# Side-chain swaps in a minibinder against a bacterial phosphoesterase

A surface that mixes oily side chains with charged and polar groups poses a double problem: a binder must cover the former while repaying the latter for any water it displaces. This site on a bacterial phosphoesterase presented such a mixture, spread over helices, strands and loops.

Target sequence: MTFRIGVISDTHGLLRPEAAHCLAGVDHIIHGGDIGSPEIITALRCIAPVTAIRGNVDTGGWALPYAETELVRLAGRAIYVLHDLKTLQIDPVAHGIDLIVSGHSHVPGMETVDGVLYLNPGSAGPRRFKLPVTLATVDITRDSIEPSILSLASG

Starting binder, 86 residues: MSAEERRARLQQLKAWAQERLASGRFPVKLAGESRSPRADPARIRIQRREVKIELEGMLAYLEEALANGFPPTANDAADEDIYLNQ

The structures and outcomes described here were all computed, and none was tested experimentally. Each mutant carried one swap and was compared with the template, meaning the best design up to that point.

## Glutamate 50 to serine

Predicted affinity was compromised by swapping glutamate 50 to serine. From the binder's second helix, Glu50 had hydrogen-bonded to the target's Ser105 and Asn120 and rested against its Ser105 and Val107. The mutant could not be placed reliably on the target, but serine was probably too short to reach those partners. Glutamate stayed.

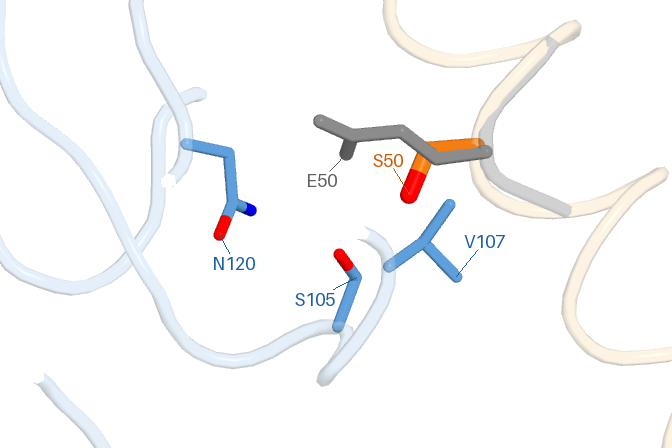
Glutamate 50 (gray) to serine (orange), overlaid on the template's pose, with target Ser105, Val107 and Asn120 in blue. These views use one predicted model apiece and draw its polar contacts as dashes; the text goes by what most predictions agree on, which may be fewer bonds.

## Glutamate 64 to histidine

Changing glutamate 64 to histidine decreased the binder's predicted affinity. Glu64, farther along the second helix, had formed a salt bridge with the target's Lys130. No dependable pose emerged for the mutant, though a mostly neutral histidine would be unlikely to replace that charge pairing. The swap was dropped.

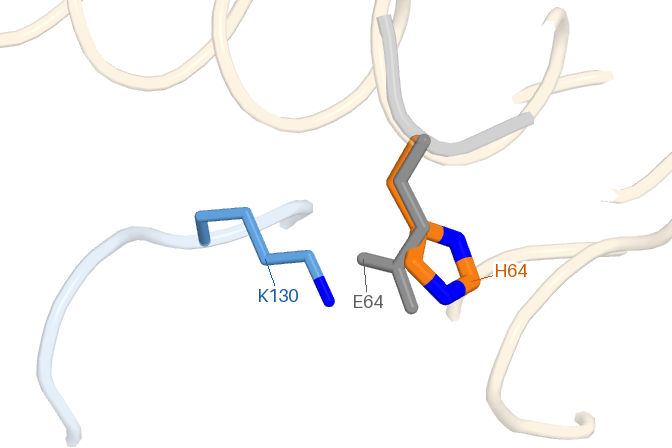
Glutamate 64 to histidine, overlaid on the template's pose, with target Lys130.

## Glutamate 80 to alanine

Glutamate 80 to alanine was tried, and binding dropped, per the model. Glu80, in the binder's third helix, had only grazed the target's Phe129, and the mutant's placement was uncertain, so the contacts did not explain the loss. The template was kept.

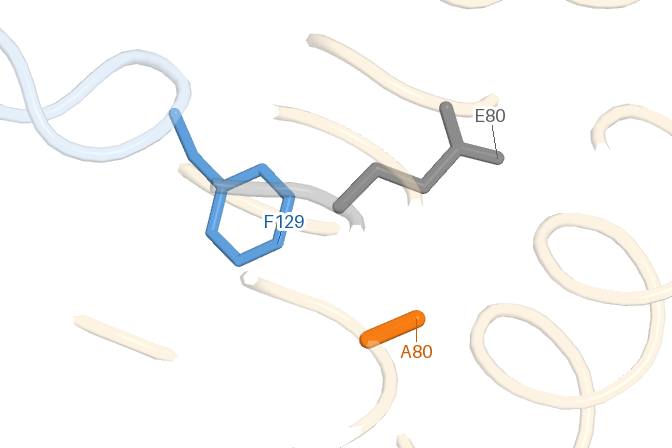
Glutamate 80 to alanine, overlaid on the template's pose, with target Phe129.

## Alanine 42 to valine

Predicted affinity improved with alanine 42 to valine. Both residues, early in the second helix, lay against Val113 and Tyr118 on the target's strands, and the branched valine plausibly covered this hydrophobic patch more fully.

Elsewhere, binder Gly57 gained a backbone-to-backbone hydrogen bond with target Lys130, and binder Glu64 packed against that lysine. Binder Asp79 traded a hydrogen bond to the backbone of target Phe129 for a salt bridge with target Arg128, while binder Asp40 lost its hydrogen bond to target Tyr118. This mutant became the template.

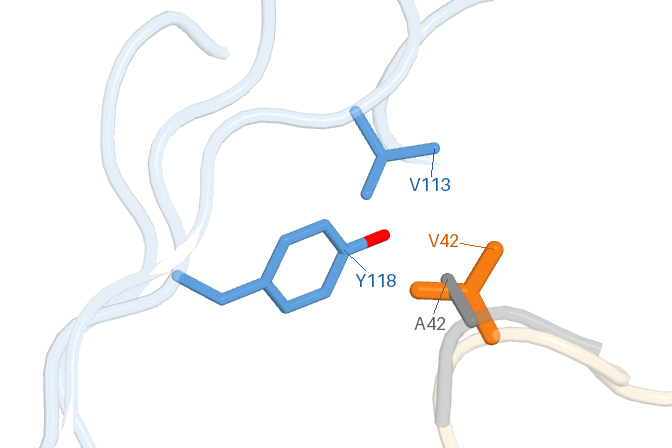
Alanine 42 to valine, with target Val113 and Tyr118.

## Arginine 49 to aspartate

Converting arginine 49 to aspartate greatly decreased the computed affinity. On the second helix, Arg49 had merely brushed the target's Val107, Pro108 and Gly109, too little to account for such a loss, and the mutant had no trustworthy pose. A new negative charge beside the binder's own Glu50 may have been unfavorable. Arginine was retained.

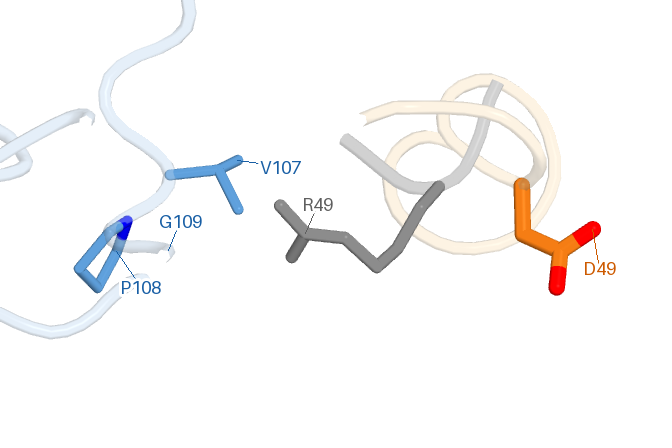
Arginine 49 to aspartate, overlaid on the template's pose, with target Val107, Pro108 and Gly109.

## Glycine 57 to serine

When glycine 57 to serine was tried, modelled binding rose. Gly57, in the second helix, had offered only a backbone hydrogen bond to target Lys130. Serine hydrogen-bonded to the backbone of target Lys130 and Leu131 and nestled against both. Binder Tyr61 also gained packing against that lysine, while binder Glu64 lost it. A side chain here probably filled space that glycine left empty, and may have steadied the helix. Ser57 was carried forward.

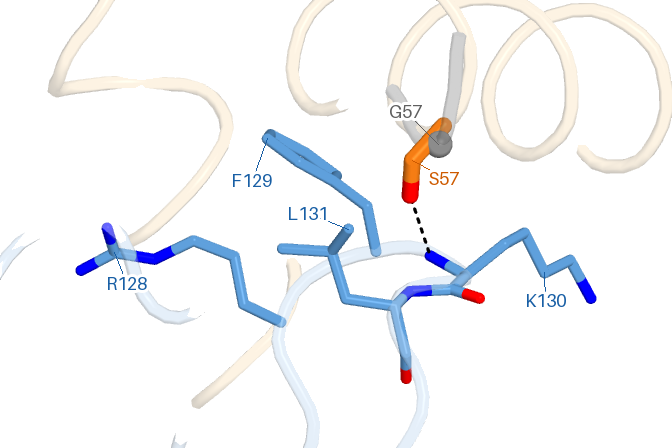
Glycine 57 to serine, with the target loop from Arg128 to Leu131.

## Serine 57 to methionine

Predicted affinity was essentially unaltered by serine 57 to methionine. Methionine still lay against target Lys130 and Leu131, but hydrogen-bonded only to the lysine, backbone to backbone, and binder Tyr61 lost its contact with that residue. The tie suggested that having a side chain here mattered more than having a hydroxyl. Serine remained in the template.

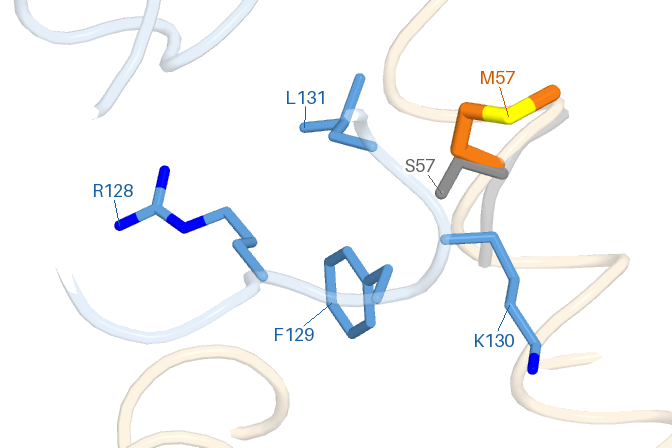
Serine 57 to methionine, with the target loop from Arg128 to Leu131.

## Lysine 29 to threonine

Swapping lysine 29 to threonine left the expected affinity about the same. In this binder loop, lysine had skimmed the target's Lys86 and His104, and threonine skimmed only Lys86. Neither seemed engaged enough to matter, and the swap was not adopted.

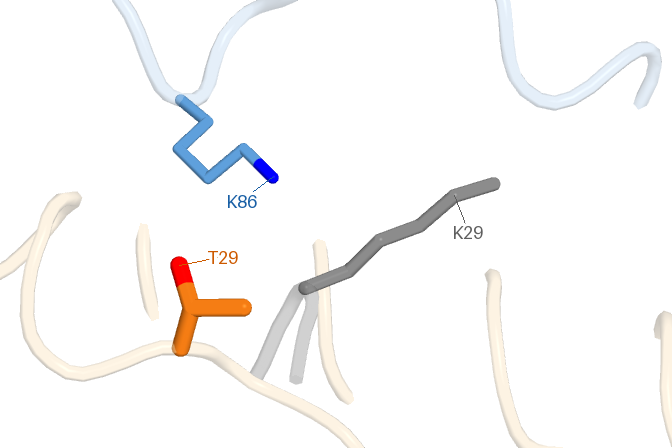
Lysine 29 to threonine, with the template overlaid on the mutant's pose beside target Lys86.

## Glutamate 64 to aspartate

Glutamate 64 to aspartate was tried, and binding held steady in the model. The shorter acid preserved the salt bridge with target Lys130, which, taken with the histidine mutant, suggested that charge counted for more than length. Binder Ser36 and Arg38 also gained contact with target Asp91, the arginine forming a salt bridge, without net benefit. The template kept glutamate.

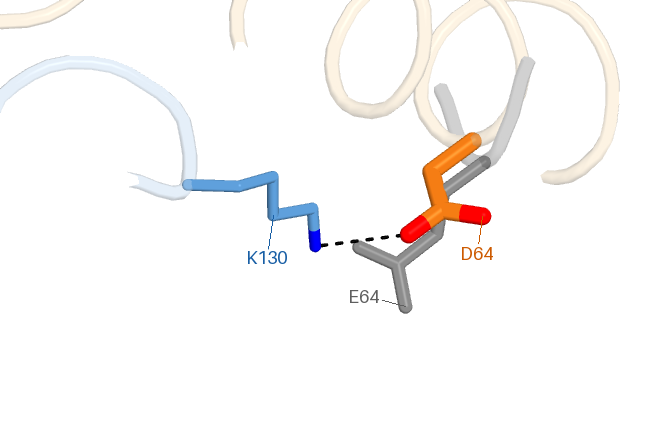
Glutamate 64 to aspartate, with target Lys130.

## Glutamine 47 to leucine

Computed affinity improved with glutamine 47 to leucine. In the template, this second-helix glutamine had leaned on target Lys86, whereas leucine reached both Leu85 and Lys86 of that target helix. A nonpolar side chain likely suited the neighboring leucine and the lysine's hydrocarbon stem better than an amide did.

Binder Ala31 also settled against target Thr87 and made backbone hydrogen bonds to target Lys86 and Gln89. In exchange, binder Arg43 lost its packing against target Lys86, binder Asn75 its hydrogen bond to the backbone of target Arg127, and binder Asp79 its salt bridge with target Arg128. Leu47 joined the template.

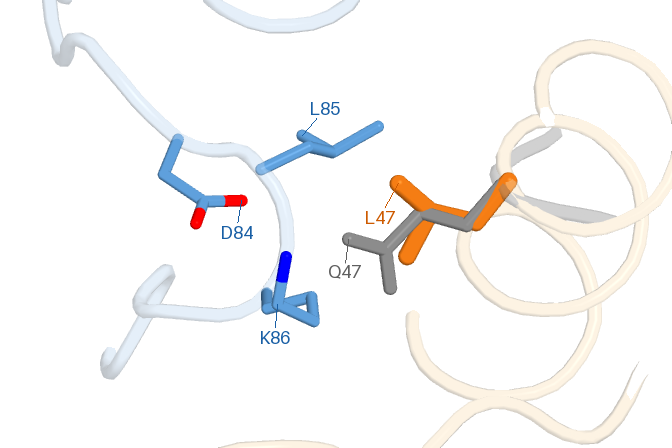
Glutamine 47 to leucine, with target Asp84, Leu85 and Lys86.

## Aspartate 79 to alanine

Changing aspartate 79 to alanine increased the predicted affinity. From the third helix, Asp79 had touched target Arg128 and hydrogen-bonded to the backbone of target Phe129. Alanine simply sat against the phenylalanine. Binder Asn75 took over the hydrogen bond and packed against both target residues, while binder Tyr83 lost contact with the phenylalanine. Removing a charge beside an aromatic ring may have lowered the cost of shedding water. Ala79 was carried forward.

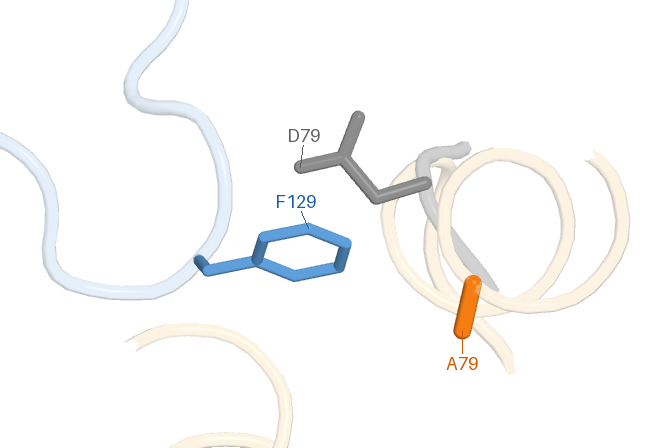
Aspartate 79 to alanine, with the template overlaid on the mutant's pose beside target Phe129.

## Glycine 32 to glutamate

On trying glycine 32 to glutamate, modelled binding stayed about level. This loop glycine had lightly touched target Gln89, and glutamate found no lasting partner. Binder Val28 lost contact with target Lys86, and binder Ala31 with target Lys86 and Thr87. New packing by binder Leu30 on target Lys86 and by binder Arg38 on target Asp91 perhaps compensated. Glycine stayed.

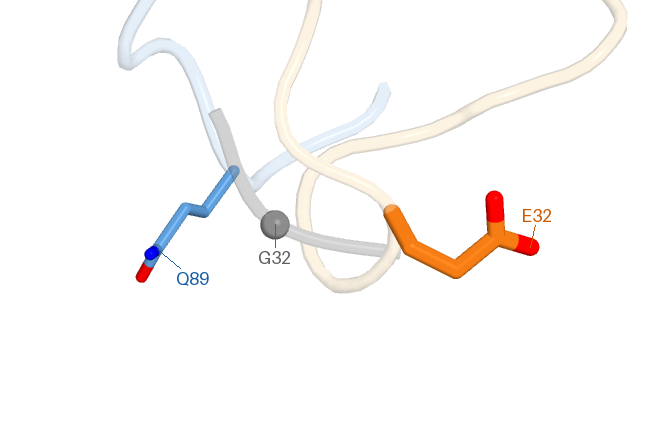
Glycine 32 to glutamate, with target Gln89.

## Serine 36 to tyrosine

Expected affinity was little altered by serine 36 to tyrosine. The loop serine had touched and hydrogen-bonded to target Asp91. Tyrosine spread across target Gln89, Ile90 and Asp91 and bonded to the Gln89 backbone instead, while binder Arg43 lost its hydrogen bond to the backbone of target Leu88. The broader contact apparently amounted to an even trade, and serine was kept.

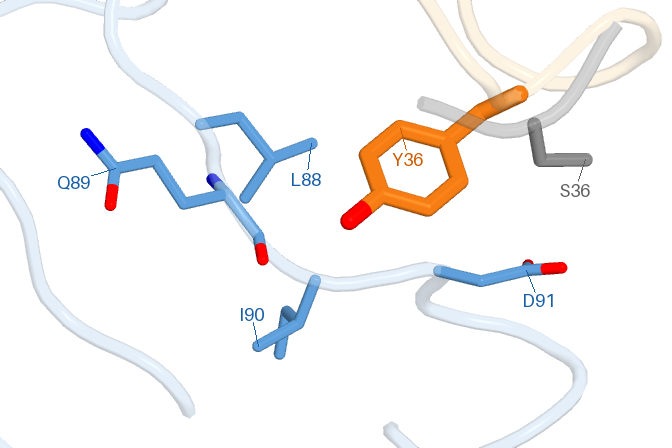
Serine 36 to tyrosine, with target Leu88, Gln89, Ile90 and Asp91.

## Isoleucine 82 to alanine

Swapping isoleucine 82 to alanine decreased the computed affinity. Ile82, in the third helix, had pressed against target Phe129, whereas alanine made no consistent contact. Binder Asn75 also let go of target Arg128 and Phe129, although binder Asp76 engaged the phenylalanine and binder Tyr61 reached target Lys130. The likely cost was lost hydrophobic cover for the ring. The template was unchanged.

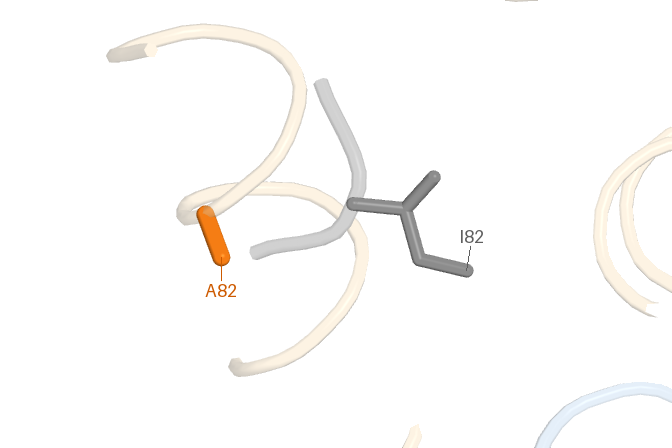
Isoleucine 82 to alanine, with the template overlaid on the mutant's pose.

## Glutamate 64 to phenylalanine

Glutamate 64 to phenylalanine was tried, and predicted binding fell. The salt bridge with target Lys130 gave way to a glancing contact. Binder Asn75 shifted from target Arg128 and Phe129 to Pro126, and binder Ala39 met target Pro92. With aspartate tolerated and both histidine and phenylalanine disfavored, this position appeared to need a negative charge. Glutamate stayed.

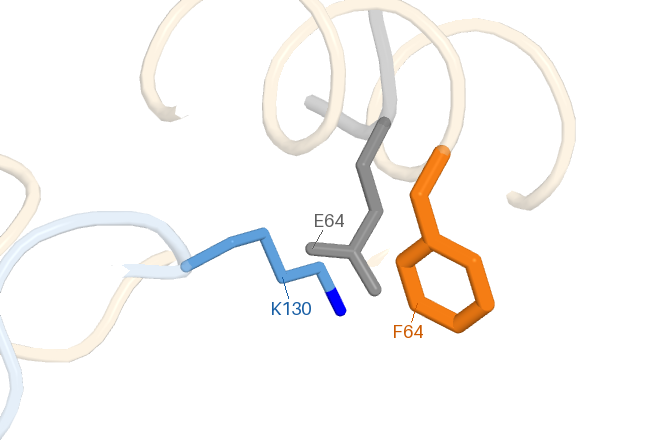
Glutamate 64 to phenylalanine, with target Lys130.

## Glutamate 50 to leucine

Predicted affinity was severely compromised by glutamate 50 to leucine. Leucine still fitted against target Ser105 and Val107 but could not hydrogen-bond to target Ser105 or Asn120. Covering polar groups without satisfying them is costly, which may explain why leucine suffered a larger setback than the small serine had on an earlier template. The swap was discarded.

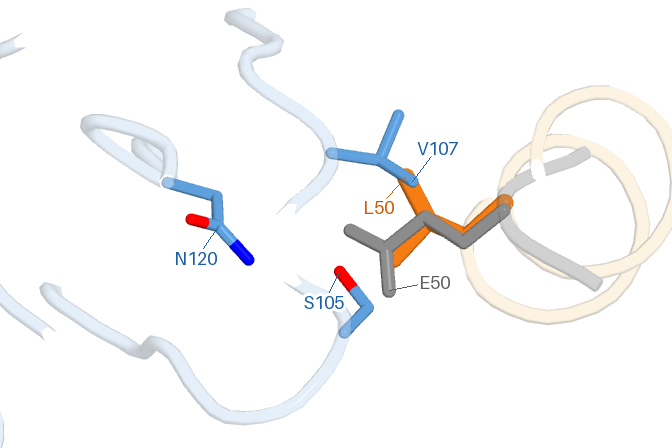
Glutamate 50 to leucine, with target Ser105, Val107 and Asn120.

## Arginine 43 to isoleucine

Changing arginine 43 to isoleucine left the modelled affinity roughly unchanged. From the second helix, Arg43 had hydrogen-bonded to the backbone of target Leu85, Lys86 and Leu88 and lain against both leucines. Isoleucine kept only the packing, and binder Val28 lost contact with target Lys86. The hydrogen bonds may have been worth little more than those made with water. Arginine remained.

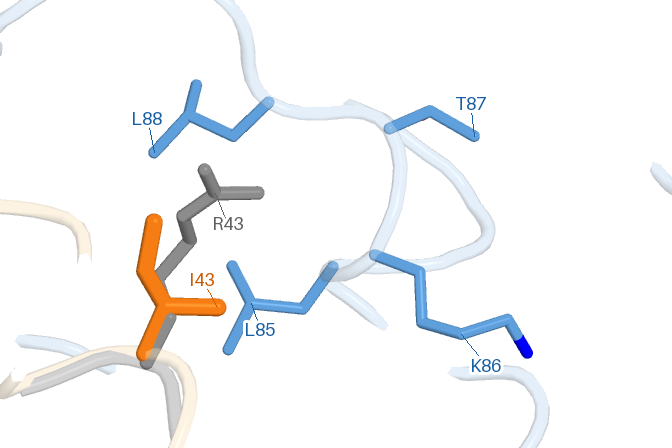
Arginine 43 to isoleucine, with target Leu85, Lys86, Thr87 and Leu88.

## The resulting design

The best design of the series combined alanine 42 to valine, glycine 57 to serine, glutamine 47 to leucine and aspartate 79 to alanine. It was predicted to bind far better than the start, with a confidently modelled interface.

Final binder: MSAEERRARLQQLKAWAQERLASGRFPVKLAGESRSPRADPVRIRILRREVKIELESMLAYLEEALANGFPPTANDAAAEDIYLNQ

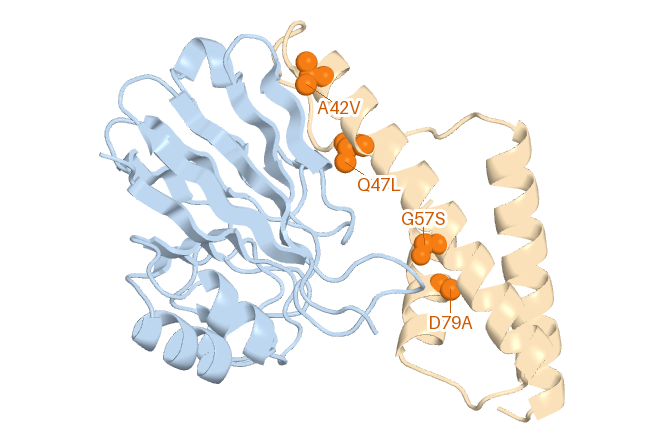
The final complex, with the target in pale blue, the binder in pale orange and the side chains that differ from the start as orange spheres.

## What the predictions favored

The predictions favored a second helix that matched the site's chemistry patch by patch. At one end, it needed nonpolar side chains: valine at binder position 42 against target Val113 and Tyr118, and leucine at 47 against target Leu85 and Lys86. In the middle, it needed glutamate at 50 to hydrogen-bond with target Ser105 and Asn120. At the other end, it did best with a side chain at 57, serine or methionine, against target Lys130 and Leu131, and an acid of either length at 64 to pair with that lysine.

Around target Phe129, the preference was for nonpolar cover from the third helix, with alanine at binder position 79 and isoleucine at 82. Binder positions 29, 32, 36 and 43 each tolerated the one alternative tried.

The changes to avoid, by these predictions, were giving up the carboxylate at binder position 50 or 64, trimming Ile82, placing aspartate at 49 and cutting Glu80 back to alanine. The last two involved residues that hardly met the target, so sparse contact alone did not make a position safe to swap.